The target is a HEAT repeat protein from Streptomyces. Its site is a largely helical surface edged by loops, and the binder is a nanobody.

Target sequence: MAADPSPALGEALRHLARAVGRYEDDASYADGHDRWALYRAAMDTPAALPFLFDAVSLEPDGPLASGVVGDVLERVPGDERERWVGILPPAVRGFSARRARDLGVLESLEQGAVPAAAVDDLIDGWSDWLQGRAVGATADQDVLRVVSRKGRTKRIRQAAVDALRHR

Starting nanobody: EVQLVESGGGLVQPGGSLRLSCAASGRTLDDFLFGWFRQAPGQEREFVALIDWDDGYADYSDSAKGRFTISRDNAKNTVYLQMNSLKPEDTGVYFCAAWRFGRSGKIYWGQGTQVTVSS

Predicted starting complex, target first:
Amino acid sequence: MAADPSPALGEALRHLARAVGRYEDDASYADGHDRWALYRAAMDTPAALPFLFDAVSLEPDGPLASGVVGDVLERVPGDERERWVGILPPAVRGFSARRARDLGVLESLEQGAVPAAAVDDLIDGWSDWLQGRAVGATADQDVLRVVSRKGRTKRIRQAAVDALRHR
Amino acid sequence: EVQLVESGGGLVQPGGSLRLSCAASGRTLDDFLFGWFRQAPGQEREFVALIDWDDGYADYSDSAKGRFTISRDNAKNTVYLQMNSLKPEDTGVYFCAAWRFGRSGKIYWGQGTQVTVSS
């Protein structure tokens, strides 16, 4: 059963809708799909991000808030990620914080800042998501060789082998 | 398209146990998170537990920690919630949800299964 947003969330949604050029006086936003559509538009509008932050901080649907934060983490600088994770309810922050840390590792791999010896030491503690994304992030063939040996699944190991073949 | 069907709810005495199941219809569940949520009458739906479908990473609300265990069986496309040491405040409708972190706005919800803990 869909319920009307709280007064605070309703106000935040009106400000957000104005920021993305979608304001309508009679929009209820009781349906989470309607709120998601608005949040999605805001992700493509950098000036709207502060309003998105405010609205998501008041979002009662945990999976919806989690999904929005997941998209935002890939669009903001690494030093803003902790702040965005922090607006989630504490009970769902653990997974999001893990993903934010994983994104930092991916950026270091893209920059060539993680030696293969370090990857060899650390890869067993990486999430499956990070191990898989590392194959596309790194240009370092020695890192790819580590993933081809130590990747947790056959799919991850094969992706690293394939990447080595195309170099 | 993912369909979720919960089962395993029922009436149980305080201190008892129940195991909830969430059967997903769909072959490709890669990158999904699954969650259990509950709703008591007149209250907002609250988070209980989540699991990363891919690697089994799990997290719990404070009220669930130490009493509940979320798990999944990839071969059966099913997520479970083992609930032990049940209390009257655990009473409510338990919903399974599935969503992708940061990929899609589509959130899949089950119909809910009633859990009643009373003496």
């Amino acid at each position: 059963m869909a319920a009307d947003p709280s007064p605070a969330l309703g106000e935040a949604l009106r400000h957000l809708a104005r920021a993305v050029g979608r304001y309508e006086d009679d929009a209820s936003y009781a349906d989470g799909h309607d709120r998601w559509a608005l949040y999605r538009a805001a992700m493509d509008t950098p000036a709207a991000l502060p309003f998105l932050f405010d609205a998501v901080s008041l979002e009662p649907d945990g999976p919806l808030a989690s999904g929005v934060v997941g998209d935002v983490l890939e669009r903001v600088p690494g030093d803003e990620r902790e702040r965005w994770v922090g607006i989630l309810p504490p009970a769902v922050r653990g997974f999001s914080a893990r993903r934010a840390r994983d994104l930092g590792v991916l950026e270091s791999l893209e920059q060539g800042a993680v030696p293969a010896a370090a990857v060899d030491d650390l890869i067993d503690g990486w999430s499956d998501w990070l191990q898989g994304r590392a194959v596309g992030a790194t240009a370092d063939q020695d890192v790819l060789r580590v993933v081809s040996r130590k990747g947790r699944t056959k799919r991850i190991r094969q992706a690293a082998v394939d990447a080595l073949r195309h170099r | 398209e993912v369909q979720l069907v919960e089962s395993g709810g029922g009436l149980v005495q305080p201190g008892g146990s129940l195991r909830l199941s969430c059967a997903a219809s769909g072959r490709t569940l890669d990158d999904f998170l699954f969650g259990w949520f509950r709703q008591a009458p007149g209250q907002e739906r609250e988070f209980v537990a989540l699991i990363d479908w891919d690697d089994g990473y799990a997290d719990y609300s404070d009220s669930a920690k130490g009493r509940f265990t979320i798990s999944r069986d990839n071969a059966k496309n099913t997520v479970y919630l083992q609930m032990n040491s049940l209390k009257p405040e655990d009473t409510g409708v338990y919903f399974c949800a599935a969503w992708r972190f940061g990929r899609s706005g589509k959130i899949y919800w089950g119909q809910g299964t009633q859990v009643t803990v009373s003496s």

The site includes target residues H33, W36, P63 to D71, A91 to R99 and D128. Numbering is sequential along each chain, not an antibody scheme. All structures and effects come from comparing computed models, not from measurement. Each swap changes the binder in the best design so far, called the incumbent.

CDR3 residue S104 grazes target W36. How does S104->F stack up against the incumbent on binding?

Prediction: Roughly level. The phenylalanine also only brushes W36, so its ring apparently adds little.

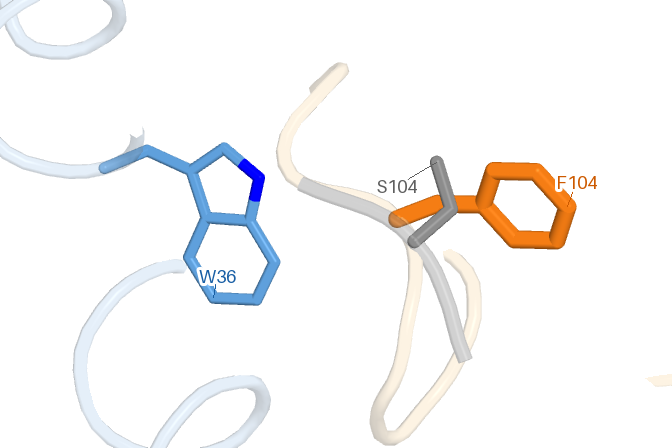
S104->F beside target W36, with the old side chain gray, the new one orange and target residues blue. These views use one predicted model apiece and draw its polar contacts as dashes; some don't hold up in repeat predictions, and the text doesn't count them.

CDR3 residue I107 rests on target P63 and L64. How does I107->P fare?

Prediction: Far better, and the swap is kept. Proline holds the same contacts, while binder W99 and F101 gain packing and the R103 backbone hydrogen-bonds to target D71. The rigid ring may steady the loop in a shape that fits.

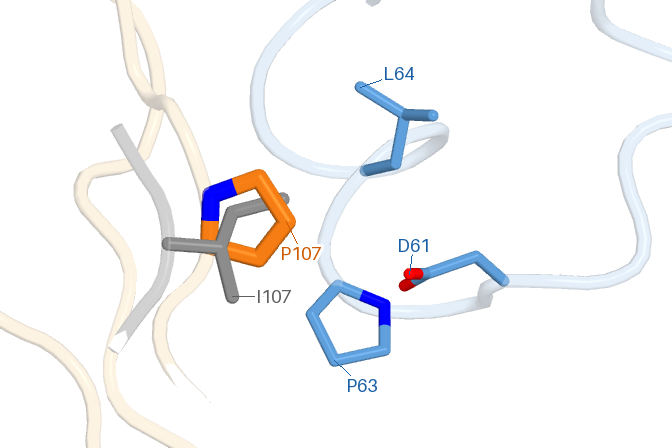
I107->P with target D61, P63 and L64.

CDR1 residue D31 has no steady contact, while Y57 in CDR2 lies against target F95 and R98. Would D31->F + Y57->R bind weaker or stronger?

Prediction: Much weaker, most likely. F31 reaches target W129 and R57 still meets F95, but its positive charge sits near R98. Repulsion is plausible, though this variant cannot separate the swaps.

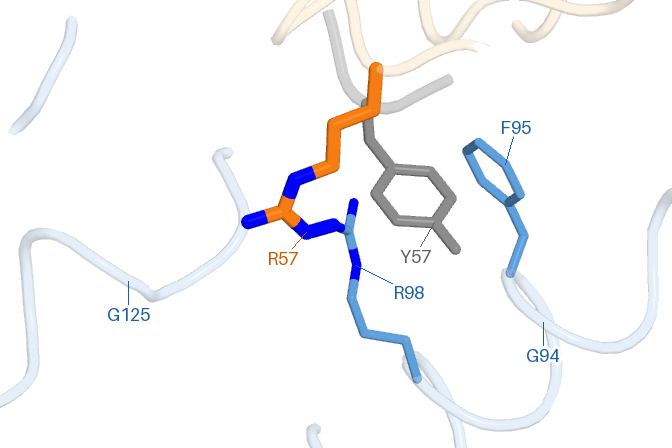
Y57->R with target G94, F95, R98 and G125.

CDR2 residue D59 skims target A91, G94 and F95, while F101 in CDR3 nestles among target S66, V69, G70, L73, F95, S96 and R99. Would D59->H + F101->Y improve on the incumbent?

Prediction: No, a large setback, with no reliable placement of the binder. Tyrosine's hydroxyl might crowd a snug pocket, but the histidine could also be responsible.

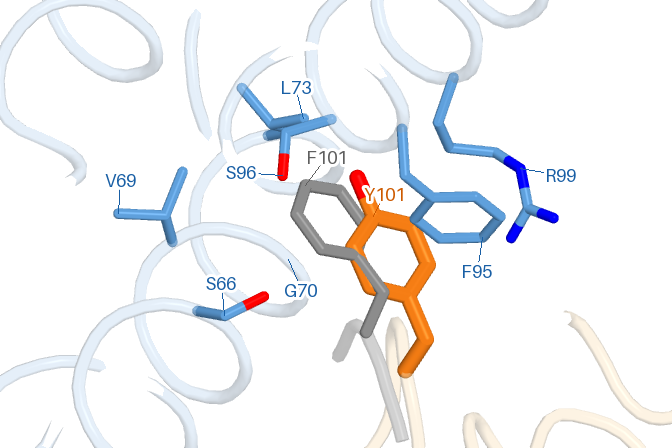
F101->Y with target S66, V69, G70, L73, F95, S96 and R99.

CDR3 residue R100 makes only glancing contact with target G67. How does R100->L stack up?

Prediction: About even. Leucine is just as peripheral, suggesting that the charge contributes little in this design.

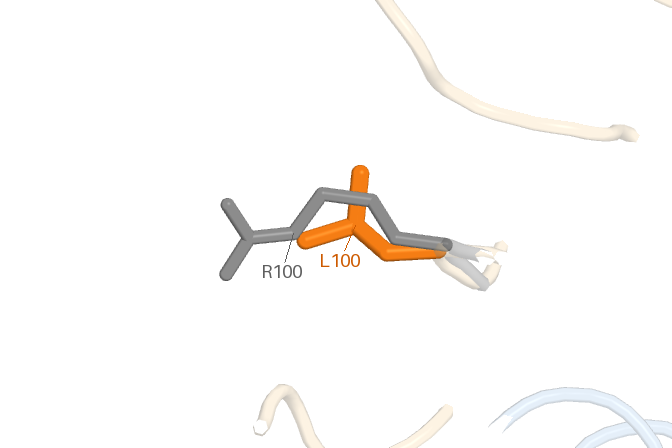
R100->L, with no target residue close enough to draw.

Binder F101 occupies the pocket between the target helices bearing G70 and F95. How does F101->L fare?

Prediction: Better, and it joins I107->P in the incumbent. Leucine touches less, keeping target G70, F95 and R99, but its backbone gains a hydrogen bond to R99. A smaller hydrophobic side chain may seat more comfortably, even though neighboring G102 and S104 lose backbone hydrogen bonds.

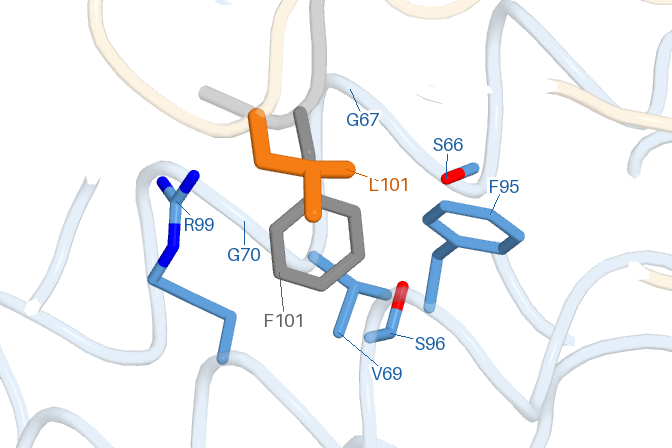
F101->L with target S66, G67, V69, G70, F95, S96 and R99.

CDR2 residue L50 leans on target F95. Would L50->E weaken or strengthen binding?

Prediction: Weaken it greatly, and the model finds no dependable pose. Burying a carboxylate against an aromatic ring probably strips away water without supplying a charged partner.

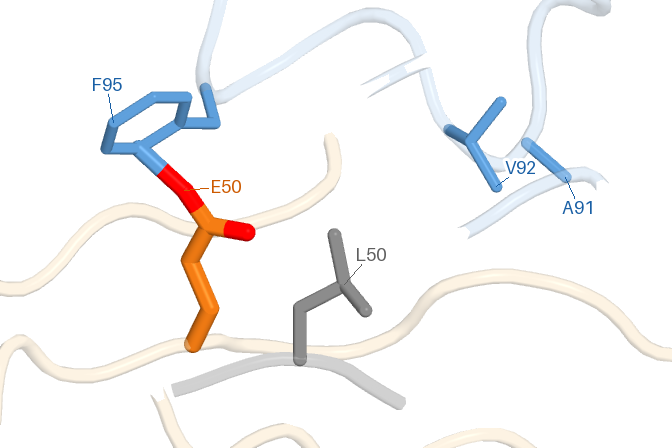
L50->E with target A91, V92 and F95.

CDR2 residue D55 forms a salt bridge with target R98. It also touches target D128, despite their like charges, and hydrogen-bonds to its backbone. Would D55->K be an improvement?

Prediction: No, a setback. Lysine still touches D128 but gives up the salt bridge and approaches target R152, while binder D52 and Y57 lose hold of R98. A positive charge seems ill suited among these arginines.

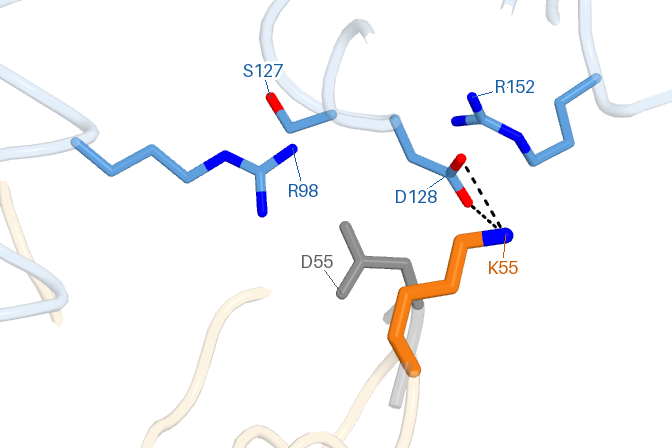
D55->K with target R98, S127, D128 and R152.

With that same aspartate bridging to target R98, how does D55->S stack up?

Prediction: Roughly level. Serine makes no lasting contact, and binder D52 and Y57 again lose R98. These contacts therefore look dispensable, which points to added charge or bulk as lysine's problem.

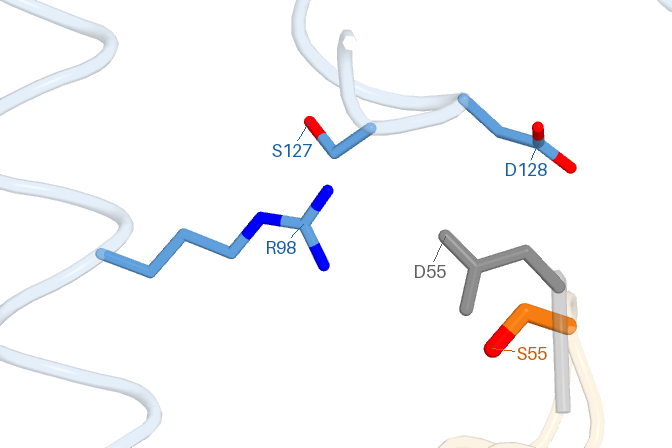
D55->S with target R98, S127 and D128.

Binder D31 now brushes target W129. How does D31->F fare alone?

Prediction: Worse. The ring finds no stable partner, and binder L101 loses its backbone hydrogen bond to target R99, an indirect change the contacts do not explain. This swap may thus have contributed to the earlier setback with Y57->R.

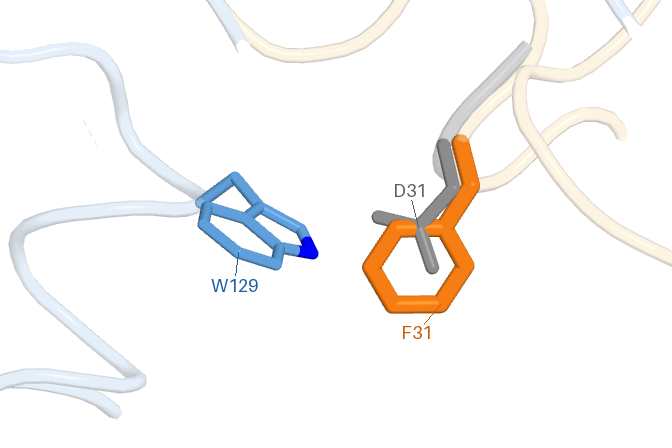
D31->F with target W129.

CDR3 residue R103 lies near the like charge of target R75. Would R103->K bind weaker or stronger?

Prediction: Probably neither. The backbones of K103 and binder S104 gain hydrogen bonds to target D71, but the lysine lies near target R133, perhaps trading one repulsion for another.

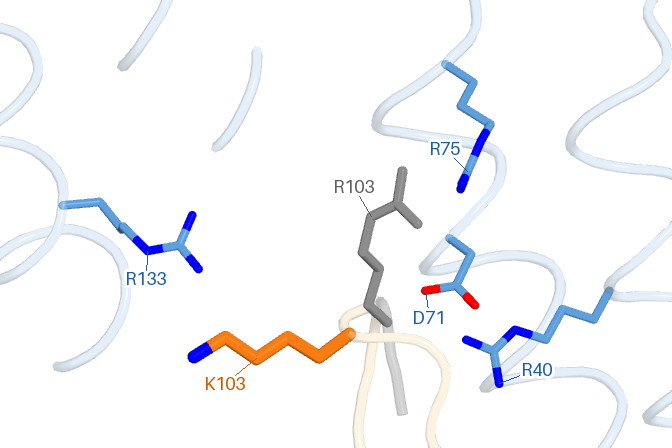
R103->K with target R40, D71, R75 and R133.

Binder R100 still just skims target G67. Would R100->L improve an incumbent that now carries L101?

Prediction: No, a setback. Leucine again hardly meets G67, while binder D55 loses contact with target D128. Since D55->S was tolerated, that loss is an unconvincing explanation. A swap's effect can evidently depend on its neighbors.

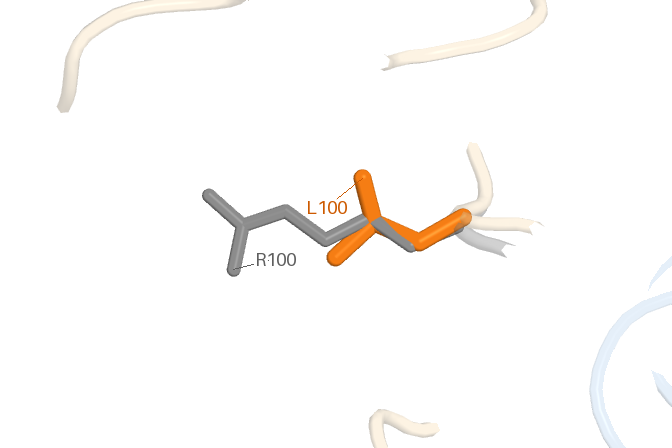
R100->L, with no target residue near enough to show.

In CDR3, G105 lightly touches target W36, P63 and G67, while K106 rests on target H33 and W36 and hydrogen-bonds to H33. How does G105->F + K106->P stack up?

Prediction: Ahead, and both swaps are carried forward. F105 only grazes W36, and P106 keeps the packing without the hydrogen bond. Binder S104 gains a hydrogen bond to W36 and settles on G67, while binder L50 reaches target V92. A stiffer loop may be the reason, but neither swap can be credited alone.

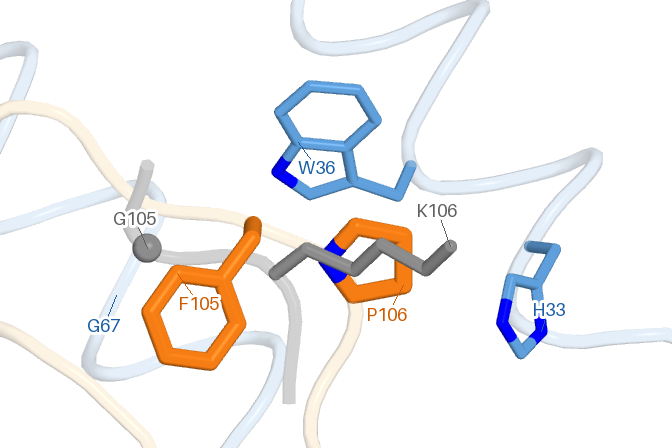
G105->F + K106->P with target H33, W36 and G67.

CDR3 residue W99 covers target P63 and S66 and hydrogen-bonds to S66, while the binder's R103 backbone bonds to target D71. How does W99->Q + R103->L fare?

Prediction: Far worse, with no trustworthy pose. Losing tryptophan's broad ring is the likelier cause, since a backbone bond need not require arginine, but the swaps are not tested separately.

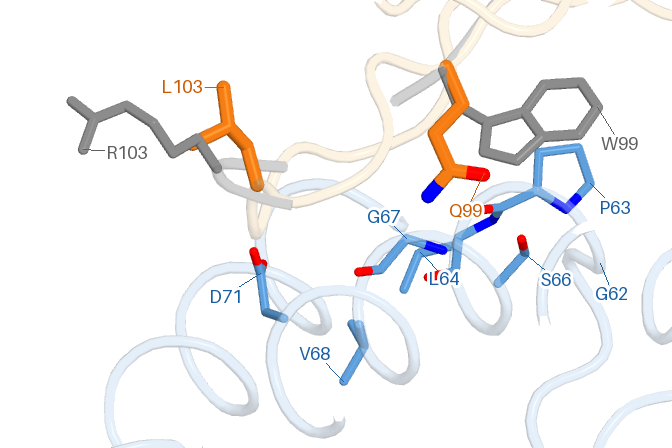
W99->Q + R103->L laid onto the incumbent's pose, with target P63, L64, S66, G67 and D71.

Binder S104 now hydrogen-bonds to target W36 and D71 and sits against G67. Would S104->N bind weaker or stronger?

Prediction: Weaker, most likely. Asparagine loses those bonds and merely brushes W36, and binder L101 slips off target G70. Serine's small hydroxyl seems to matter once the loop seats it here, unlike in the starting design, which tolerated phenylalanine.

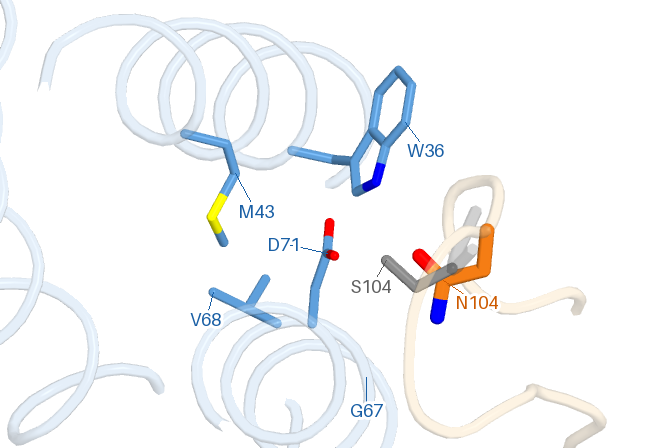
S104->N with target W36, M43, G67, V68 and D71.

The best design carries F101->L + G105->F + K106->P + I107->P. It is predicted to bind far better than the start, with a confidently modelled interface.

Final sequence: EVQLVESGGGLVQPGGSLRLSCAASGRTLDDFLFGWFRQAPGQEREFVALIDWDDGYADYSDSAKGRFTISRDNAKNTVYLQMNSLKPEDTGVYFCAAWRLGRSFPPYWGQGTQVTVSS

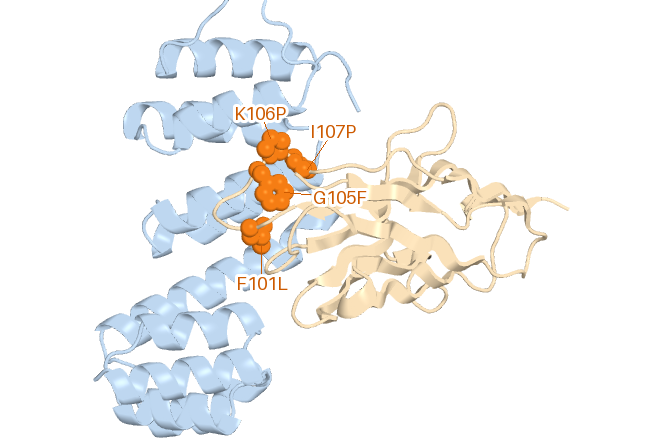
The final complex, with the target pale blue, the binder pale orange and side chains that differ from the start as orange spheres.

The predictions favor hydrophobic cover for two target patches. Binder F37, W99, P107 and W109 gather around target P63, while binder L33, L50, Y57 and L101 surround target F95. In CDR3, they favor leucine over phenylalanine at 101, proline at 107, and F105 with P106 as a pair, with serine at 104 to bond to target W36 and D71. Binder D52 and D55 complement target R98, although neutral serine serves about as well at 55.

They disfavor glutamate at binder position 50, lysine at 55, phenylalanine at 31, asparagine at 104 and, alongside L101, leucine at 100. Arginine at 57, histidine at 59, glutamine at 99, tyrosine at 101 and leucine at 103 remain suspect, each having been tried only with another swap.